User: The target is the phage gp6-like head-tail connector protein from Vibrio.

Target sequence: MLDLVKVKNQCSIDDDITEHDQQLTLYLSAAKRAVENYLNRPVYWTQEEVPQDPELVPENAFVAREDTELAVLLLIGHWFAHREAVTENSVKTLPLGVSFLLDFDRDINL

Starting antibody Fv, each chain numbered sequentially: VH: EVQLVESGGGLVQPGGSLRLSCAASGYTSDYNWMNWVRQAPGKGLEWVGMIRPSNGYTRYNQKFKDRFTISVDKSKNTLYLQMNSLRAEDTAVYYCARATYLGVGVNLVYWGQGTLVTVSS VL: DIQMTQSPSSLSASVGDRVTITCRASKTIYDSLAWYQQKPGKAPKLLIYSANSLFSGVPSRFSGSGSGTDFTLTISSLQPEDFATYYCQQDLYEPPTFGQGTKVEIK

Computed backbone of the complex, before any changes:
């Protein structure tokens, strides 16, 4: 579901323009990690990633939905537009438009 | 085209209650937040809270301490703000506003015209 | 809550002037800042989001700059229709908070 085509659409880049592909791939990985950290639970980004053996599936596992994917796309679009150097530290606090998408599904274990 | 129309404002005594309505049209996404924002006369803007109509998830400015409740009737495409234990400082124009996904923030693109609530004895 | 402080509280300028309005956050908000314009008796209108992104349909004479705690809205050539109050808003921390506003009057 999340792929480079969707990422390029978010960034208003035509599919045949490839000069940013490596940067966008890094942003996609970083955005997925930021969302996973915020949800504070294991995330499968597609149903196909879920192990068939239920003993291999963590108890609090979460399968990404369209709102989870939108949060990733918003982060990537934001970073690309502002050309920020993306690190784990730069994603510690998610902006409210993103956190509001994710809060319902967040695992709030202290 | 997105249109938002507030109603239900008026004069109310301190300690009273009032329910505001926001009729929405052009409502197309399960992920949009509907927000209440208020503005006291001659003052700035203050966020009251929001709801996601698709799942009923709400967030509130803690300043309102359970006095205000946001709800939605999806069949009428209408957002509500229930205000209880009203005080003089709650006198304001109340706007409903719809966020869009332009970026990562709370980007309030669509606003109603506002409805005035006056709390006075 | 994050306090947003605008300066000046009001200003008067002539048509064609370059106008700058500043906004300071009490804590770093990175680039999570929006600017709104509000005319008397009307709801606010979004001008700029994410510190420097111009909302669709907003004239190019409007621009935003800054990051961290200090932000600026600039109107490069003031027009008569720009008479309004301008608000900044942070949207990194809940609750999202607005500045007190800057009233722009045209001489």
């Amino acid at each position: 579901m999340l792929d480079l085509v969707k990422v390029k659409n978010q960034c208003s880049i035509d599919d045949d323009i490839t000069e940013h592909d490596q940067q966008l791939t890094l942003y996609l990985s970083a955005a997925k990690r930021a969302v996973e950290n915020y949800l504070n639970r294991p995330v499968y980004w597609t149903q196909e990633e879920v192990p068939q053996d239920p003993e291999l599936v963590p108890e609090n596992a979460f399968v990404a939905r369209e709102d989870t994917e939108l949060a990733v796309l918003l982060l990537i679009g934001h970073w690309f537009a502002h050309r920020e150097a993306v690190t784990e530290n730069s994603v510690k606090t998610l902006p409210l438009g993103v956190s509001f998408l994710l809060d319902f599904d967040r695992d709030i274990n202290l | 085209e997105v249109q938002l129309v507030e109603s239900g404002g008026g004069l109310v005594q301190p300690g009273g209650s009032l329910r505001l309505s926001c009729a929405a049209s052009g409502y197309t996404s399960d992920y949009n937040w509907m927000n209440w924002v208020r503005q006291a006369p001659g003052k700035g803007l203050e966020w009251v809270g929001m709801i996601r109509p698709s799942n009923g998830y709400t967030r509130y400015n803690q300043k309102f301490k359970d006095r205000f409740t946001i709800s939605v009737d999806k069949s009428k495409n209408t957002l509500y703000l229930q205000m209880n234990s009203l005080r003089a400082e709650d006198t304001a124009v109340y706007y409903c506003a719809r966020a869009t996904y332009l970026g990562v923030g709370v980007n309030l693109v669509y606003w109603g015209q506002g409805t005035l609530v006056t709390v006075s004895s | 809550d994050i306090q947003m402080t605008q300066s000046p509280s009001s200003l008067s300028a002539s048509v064609g002037d370059r106008v700058t309005i500043t906004c300071r956050a009490s804590k770093t908000i990175y680039d999570s800042l929006a600017w709104y314009q509000q005319k008397p008796g009307k709801a606010p209108k979004l001008l700029i989001y994410s510190a420097n992104s111009l909302f669709s349909g907003v004239p190019s004479r409007f621009s935003g700059s800054g990051s961290g705690t200090d932000f600026t809205l600039t109107i490069s050539s003031l027009q008569p229709e720009d008479f309004a109050t301008y608000y900044c808003q942070q949207d990194l921390y809940e609750p999202p908070t607005f500045g007190q506003g800057t009233k722009v009057e045209i001489k």

Expert: All structures and binding effects here are computed predictions, not laboratory measurements.

User: The first variant combines heavy-chain Y57M and V104S with light-chain Y93A and P96W. Y57 touches target D103 and F104, V104 nestles among target L74, H78, P95 and V98, and the light-chain pair borders target L96. What happens?

Expert: The modelled interface deteriorates sharply, with no reliable placement. Serine may suit that largely hydrophobic patch poorly, but its effect isn't isolated.

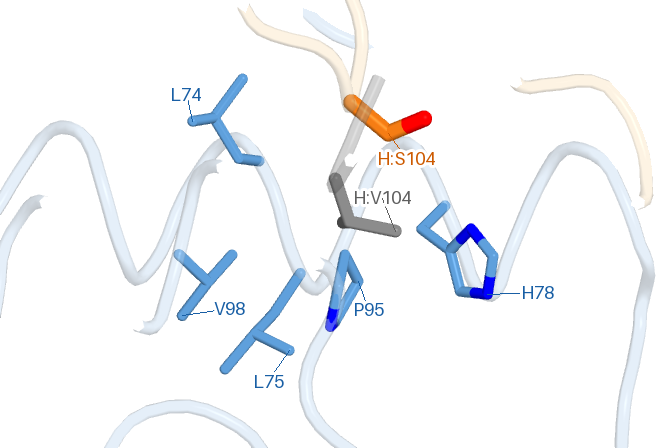
Heavy-chain V104S (old side chain gray, new orange) near target L74, H78 and V98 (blue). These views use one predicted model apiece and draw its polar contacts as dashes; a bond that most other predictions lack is treated as absent in the text.

User: What about heavy-chain W33S and T100E? W33, in CDR-H1, rests on target F100; T100 has no stable contact.

Expert: This is a predicted gain and becomes the parent. S33 only grazes target F100 and E100 stays free, but heavy-chain R52 and Y57 gain hydrogen bonds to the target's F100 backbone and D103, respectively. Removing tryptophan may give these neighbours room.

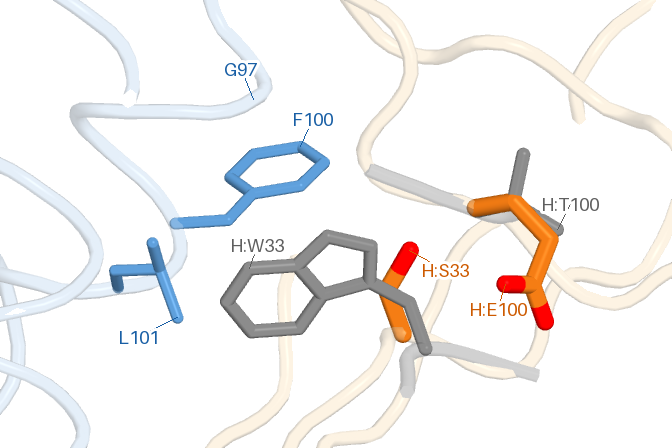
Heavy-chain W33S and T100E with target G97, F100 and L101.

User: Next are heavy-chain S33N and Y57L with light-chain Y30W and N52P. The old residues border target F100, D103/F104, N89 and H82, respectively.

Expert: They are predicted to be harmless, and the parent stays. L57 keeps its packing without the hydrogen bond, while W30 meets target T93 and P52 meets target H82, perhaps offsetting the losses.

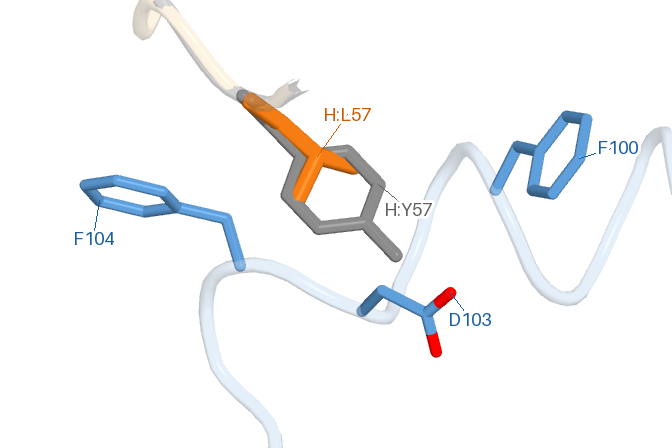
Heavy-chain Y57L beside target D103 and F104.

User: And heavy-chain Y31E, N55P and Y57V with light-chain N52V? The tyrosines hydrogen-bond to target E66 and D103, N55 touches target F104, and N52 grazes target H82.

Expert: The predicted loss is large, and no dependable complex emerges. Glutamate could repel target E66, and proline could distort CDR-H2.

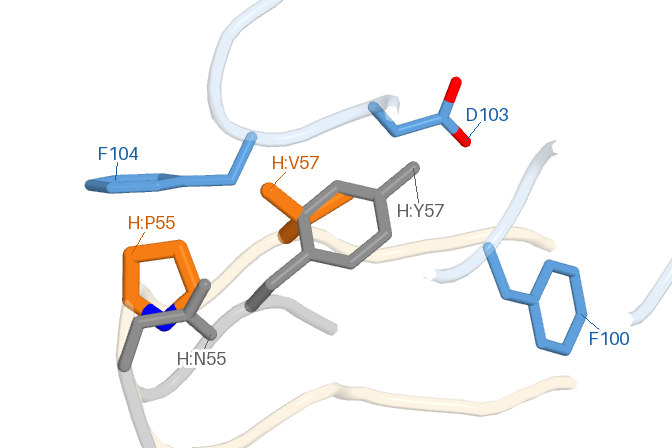
Heavy-chain Y57V and N55P near target D103 and F104.

User: How about heavy-chain D30S, Y101L and V106L with light-chain E94L? D30 lacks stable contacts, Y101 touches target L70, L74 and L101, and V106 covers target L96 and F100, which E94 only brushes.

Expert: The modelled interface improves, and all four carry forward. Light-chain L94 packs against target L96 and F100, plausibly suiting them better than a charged residue, though credit can't be separated. Heavy-chain L101 and L106 touch target L74 and F100, respectively, and heavy-chain R59 gains a salt bridge to target D103.

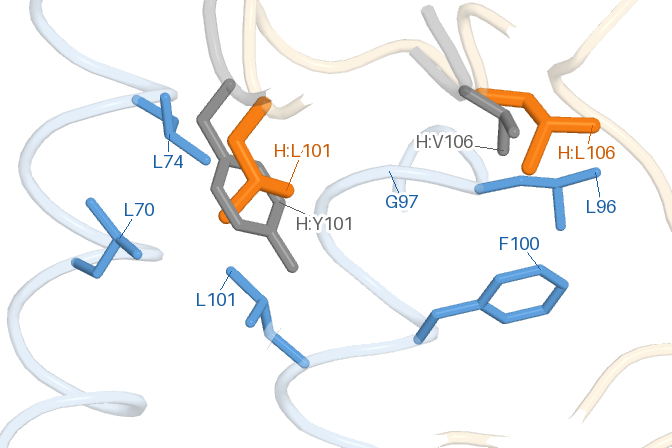
Heavy-chain Y101L and V106L near target L74, L96 and F100.

User: What do light-chain I29V and F55Q do? Neither original residue consistently touches the target.

Expert: The variant scores level with the parent, which is kept. Both positions remain out of contact, probably explaining the indifference.

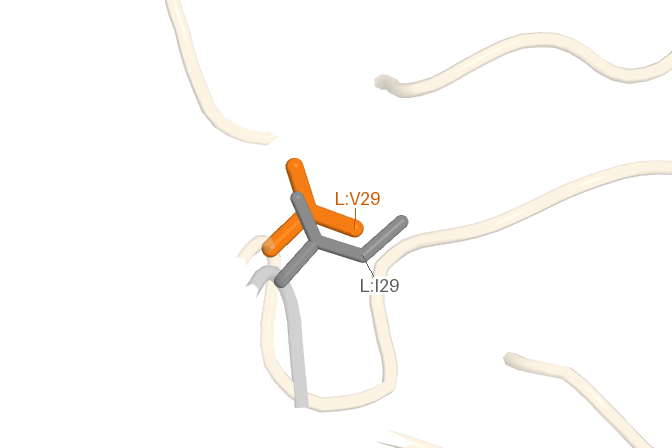
Light-chain I29V, with no target residue nearby.

User: Consider heavy-chain G105N with light-chain L94K. G105 shares a backbone hydrogen bond with target G97; L94 lies against target L96 and F100.

Expert: The pair is predicted to be very harmful, leaving no trustworthy binding arrangement. Lysine would bring charge to a hydrophobic surface, though asparagine may also disturb CDR-H3.

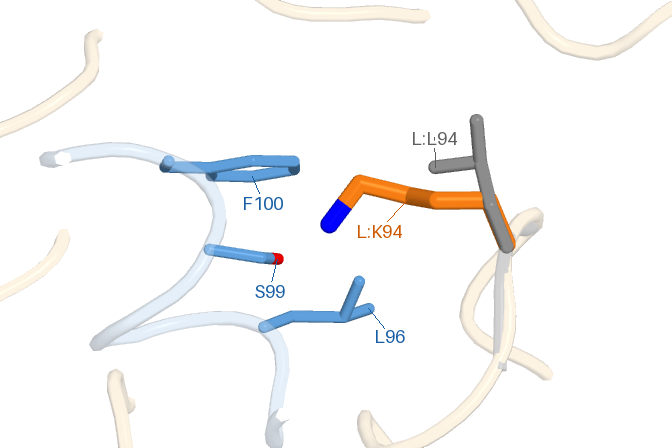
Light-chain L94K, overlaid on the parent's pose, near target L96 and F100.

User: And heavy-chain Y31F and L106M? Y31 hydrogen-bonds to target E66, and L106 touches target F100.

Expert: This scores below the parent. F31 packs against target L70 and L101 but cannot form that bond, while M106 adds target G97. The missing hydroxyl is a plausible cause.

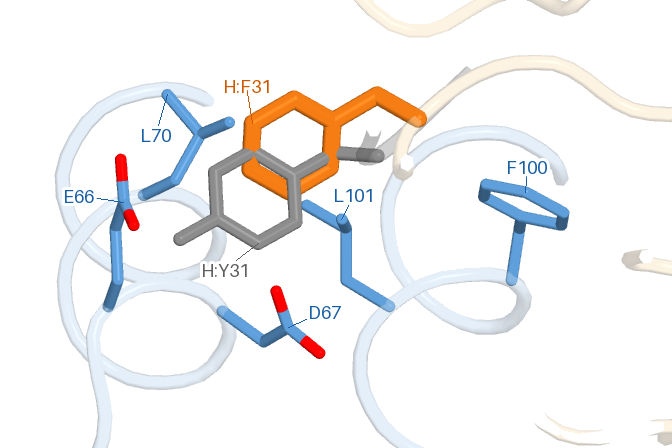
Heavy-chain Y31F near target E66, D67 and L70.

User: What of heavy-chain S33N, G103Y and V104I with light-chain L92D? S33 and G103 skim target F100 and L74, V104 bonds to the target's G97 and V98 backbone, and L92 touches target P95.

Expert: A large predicted loss follows, without a credible pose. Added bulk may crowd the CDR-H3 tip, and aspartate is a poor partner for proline's nonpolar ring.

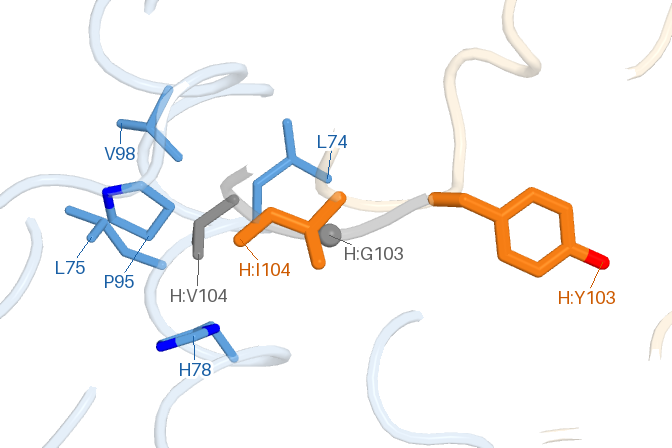
Heavy-chain V104I and G103Y near target L74, H78 and P95.

User: Next come heavy-chain L106H and light-chain P96W, whose original residues touch target F100 and L96, respectively.

Expert: The prediction is essentially unchanged, and the parent stays. However, the antibody docks differently: H106 packs against target L56 and hydrogen-bonds to its backbone, while W96 has no stable contact. This says little about tolerance at the original site.

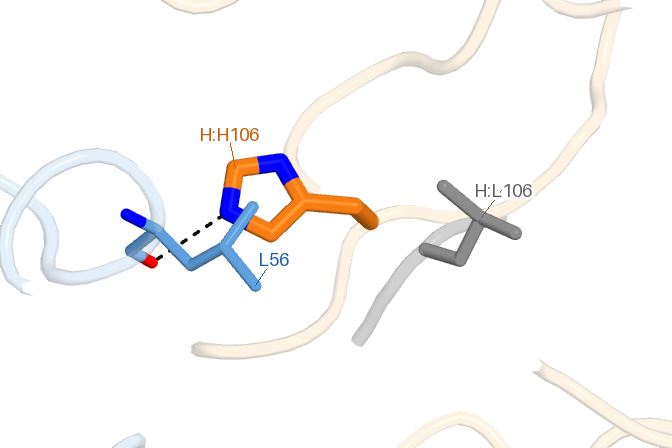
Heavy-chain L106H beside target L56, with the parent overlaid on the new pose.

User: What about light-chain P96L alone, at that CDR-L3 contact with target L96?

Expert: The modelled interface deteriorates. The leucine hardly reaches target L96, and heavy-chain Y31 loses target E66. Proline may shape the loop for this pose.

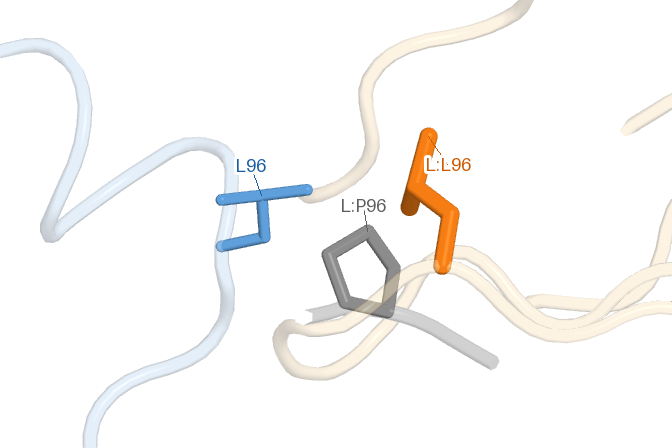
Light-chain P96L beside target L96.

User: Suppose heavy-chain Y31F accompanies light-chain L94P. Y31 bonds to target E66; L94 covers target L96 and F100.

Expert: That is predicted to be harmful. F31 packs without hydrogen bonding, and P94 retains only target L96. Both Y31F variants lose ground, suggesting the hydroxyl matters, though neither isolates it.

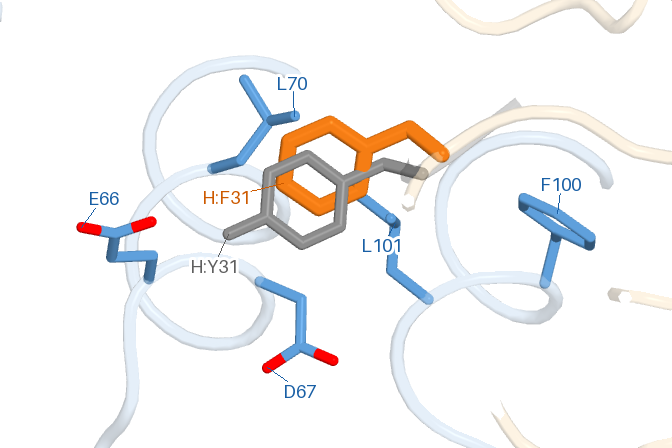
Heavy-chain Y31F with target D67, L70 and L101.

User: How do heavy-chain Y31R and V104M fare with light-chain S50V and L94Y? Y31 meets target E66 and D67, V104 fills the patch around target V98, S50 skims target H78 and H82, and L94 touches target L96 and F100.

Expert: They bring a predicted loss. R31 forms salt bridges with both acids, but M104 loses target L75 and V98, Y94 loses target F100, and V50 makes no lasting contact. Poorer hydrophobic fit may outweigh the charge pairing.

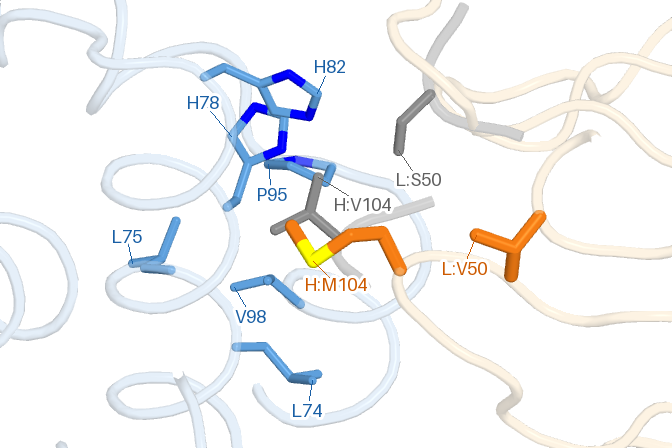
Heavy-chain V104M and light-chain S50V near target L75, H78 and V98.

User: And heavy-chain G105V alone, where glycine bonds to the backbone of target G97?

Expert: The replacement is predicted to be helpful and joins the parent. V105 merely brushes target G97, heavy-chain Y31 switches its hydrogen bond from target E66 to D67, and heavy-chain R52 regains the target's F100 backbone. Valine may stiffen the loop; its own contacts don't explain the gain.

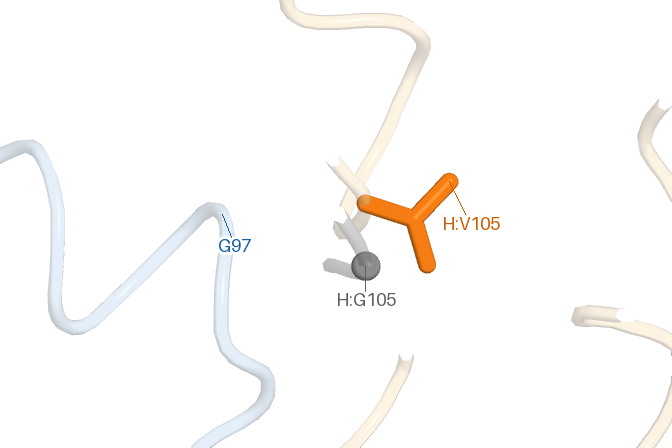
Heavy-chain G105V beside target G97.

User: What about heavy-chain L101T, V104T and V105H with light-chain Y30Q? The heavy-chain trio lies around target G97; Y30 touches target H78 and H82 and hydrogen-bonds to target E84.

Expert: This scores far below the parent. T104 retains valine's contacts and H105 reaches target P95, but T101 and Q30 scarcely touch the target. Lost leucine and tyrosine packing probably contributes.

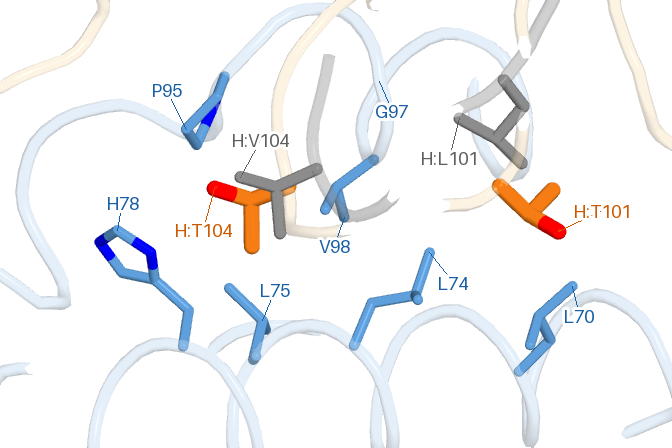
Heavy-chain V104T and L101T near target L74, G97 and V98.

User: Take heavy-chain Y57V with light-chain Y93E. Y57 rests on target D103 and F104, and Y93 on target T93.

Expert: The modelled interface deteriorates. Both new residues keep those partners, so the contacts offer no clear explanation.

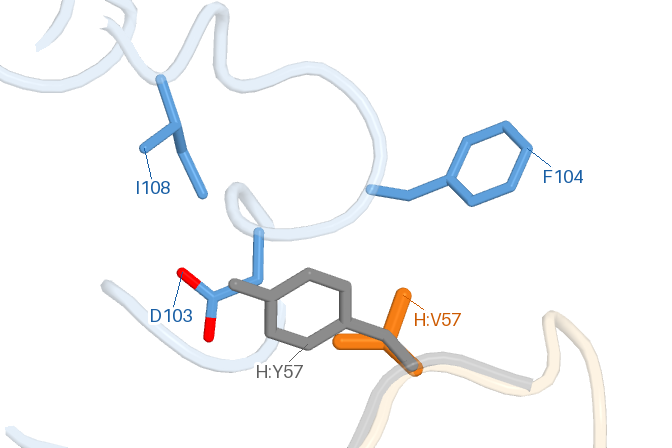
Heavy-chain Y57V near target D103, F104 and I108.

User: And light-chain Y93E with heavy-chain L108I? Y93 touches target T93, while L108 has no stable contact.

Expert: The predicted loss is large. Neither new residue holds a contact, heavy-chain L106 loses target L96, and light-chain Y30 loses target H78. Both Y93E variants decline, hinting that tyrosine is preferable, though I108 may also shift CDR-H3.

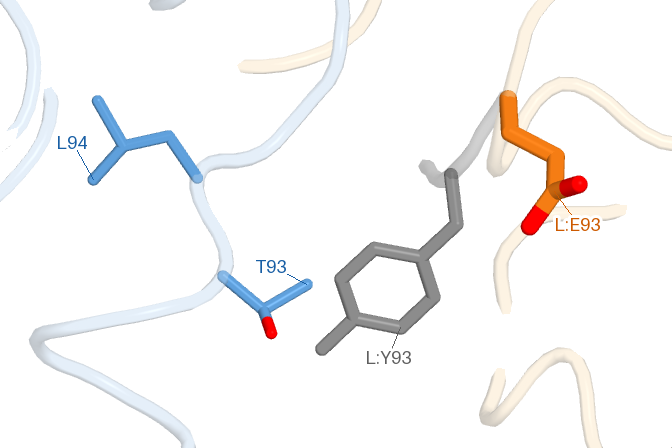
Light-chain Y93E near target T93 and L94.

User: Which design comes out best?

Expert: The one carrying heavy-chain D30S, W33S, T100E, Y101L, G105V and V106L with light-chain E94L. It scores far above the start, with moderate confidence in its predicted interface.

Final sequence: VH: EVQLVESGGGLVQPGGSLRLSCAASGYTSSYNSMNWVRQAPGKGLEWVGMIRPSNGYTRYNQKFKDRFTISVDKSKNTLYLQMNSLRAEDTAVYYCARAELLGVVLNLVYWGQGTLVTVSS VL: DIQMTQSPSSLSASVGDRVTITCRASKTIYDSLAWYQQKPGKAPKLLIYSANSLFSGVPSRFSGSGSGTDFTLTISSLQPEDFATYYCQQDLYLPPTFGQGTKVEIK

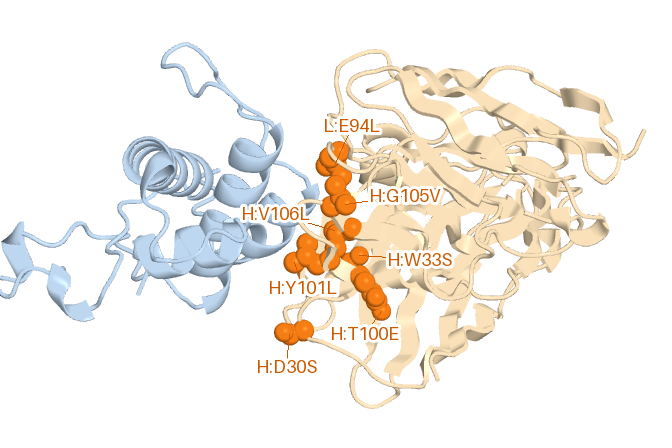
The final complex, with the target pale blue, the binder pale orange and changed side chains as orange spheres.

User: What does this target want from a binder?

Expert: The predictions favor aliphatic side chains against the target's L74 and P95–L101 surface: heavy-chain L101, V104 and L106, and light-chain L92, L94 and P96. They also favor heavy-chain V105, the only individually isolated gain, and possibly a small residue at heavy-chain 33.

Around that core, heavy-chain R52 and R59 pair with target D67 and D103. Tyrosines at heavy-chain 31 and 57 and light-chain 30 and 93 supply packing, with Y31 and Y30 also hydrogen-bonding to target acids.

Mostly from combined replacements, the predictions argue against trading away those tyrosines, placing charge at light-chain 92 or 94, or making heavy-chain V104 larger or polar.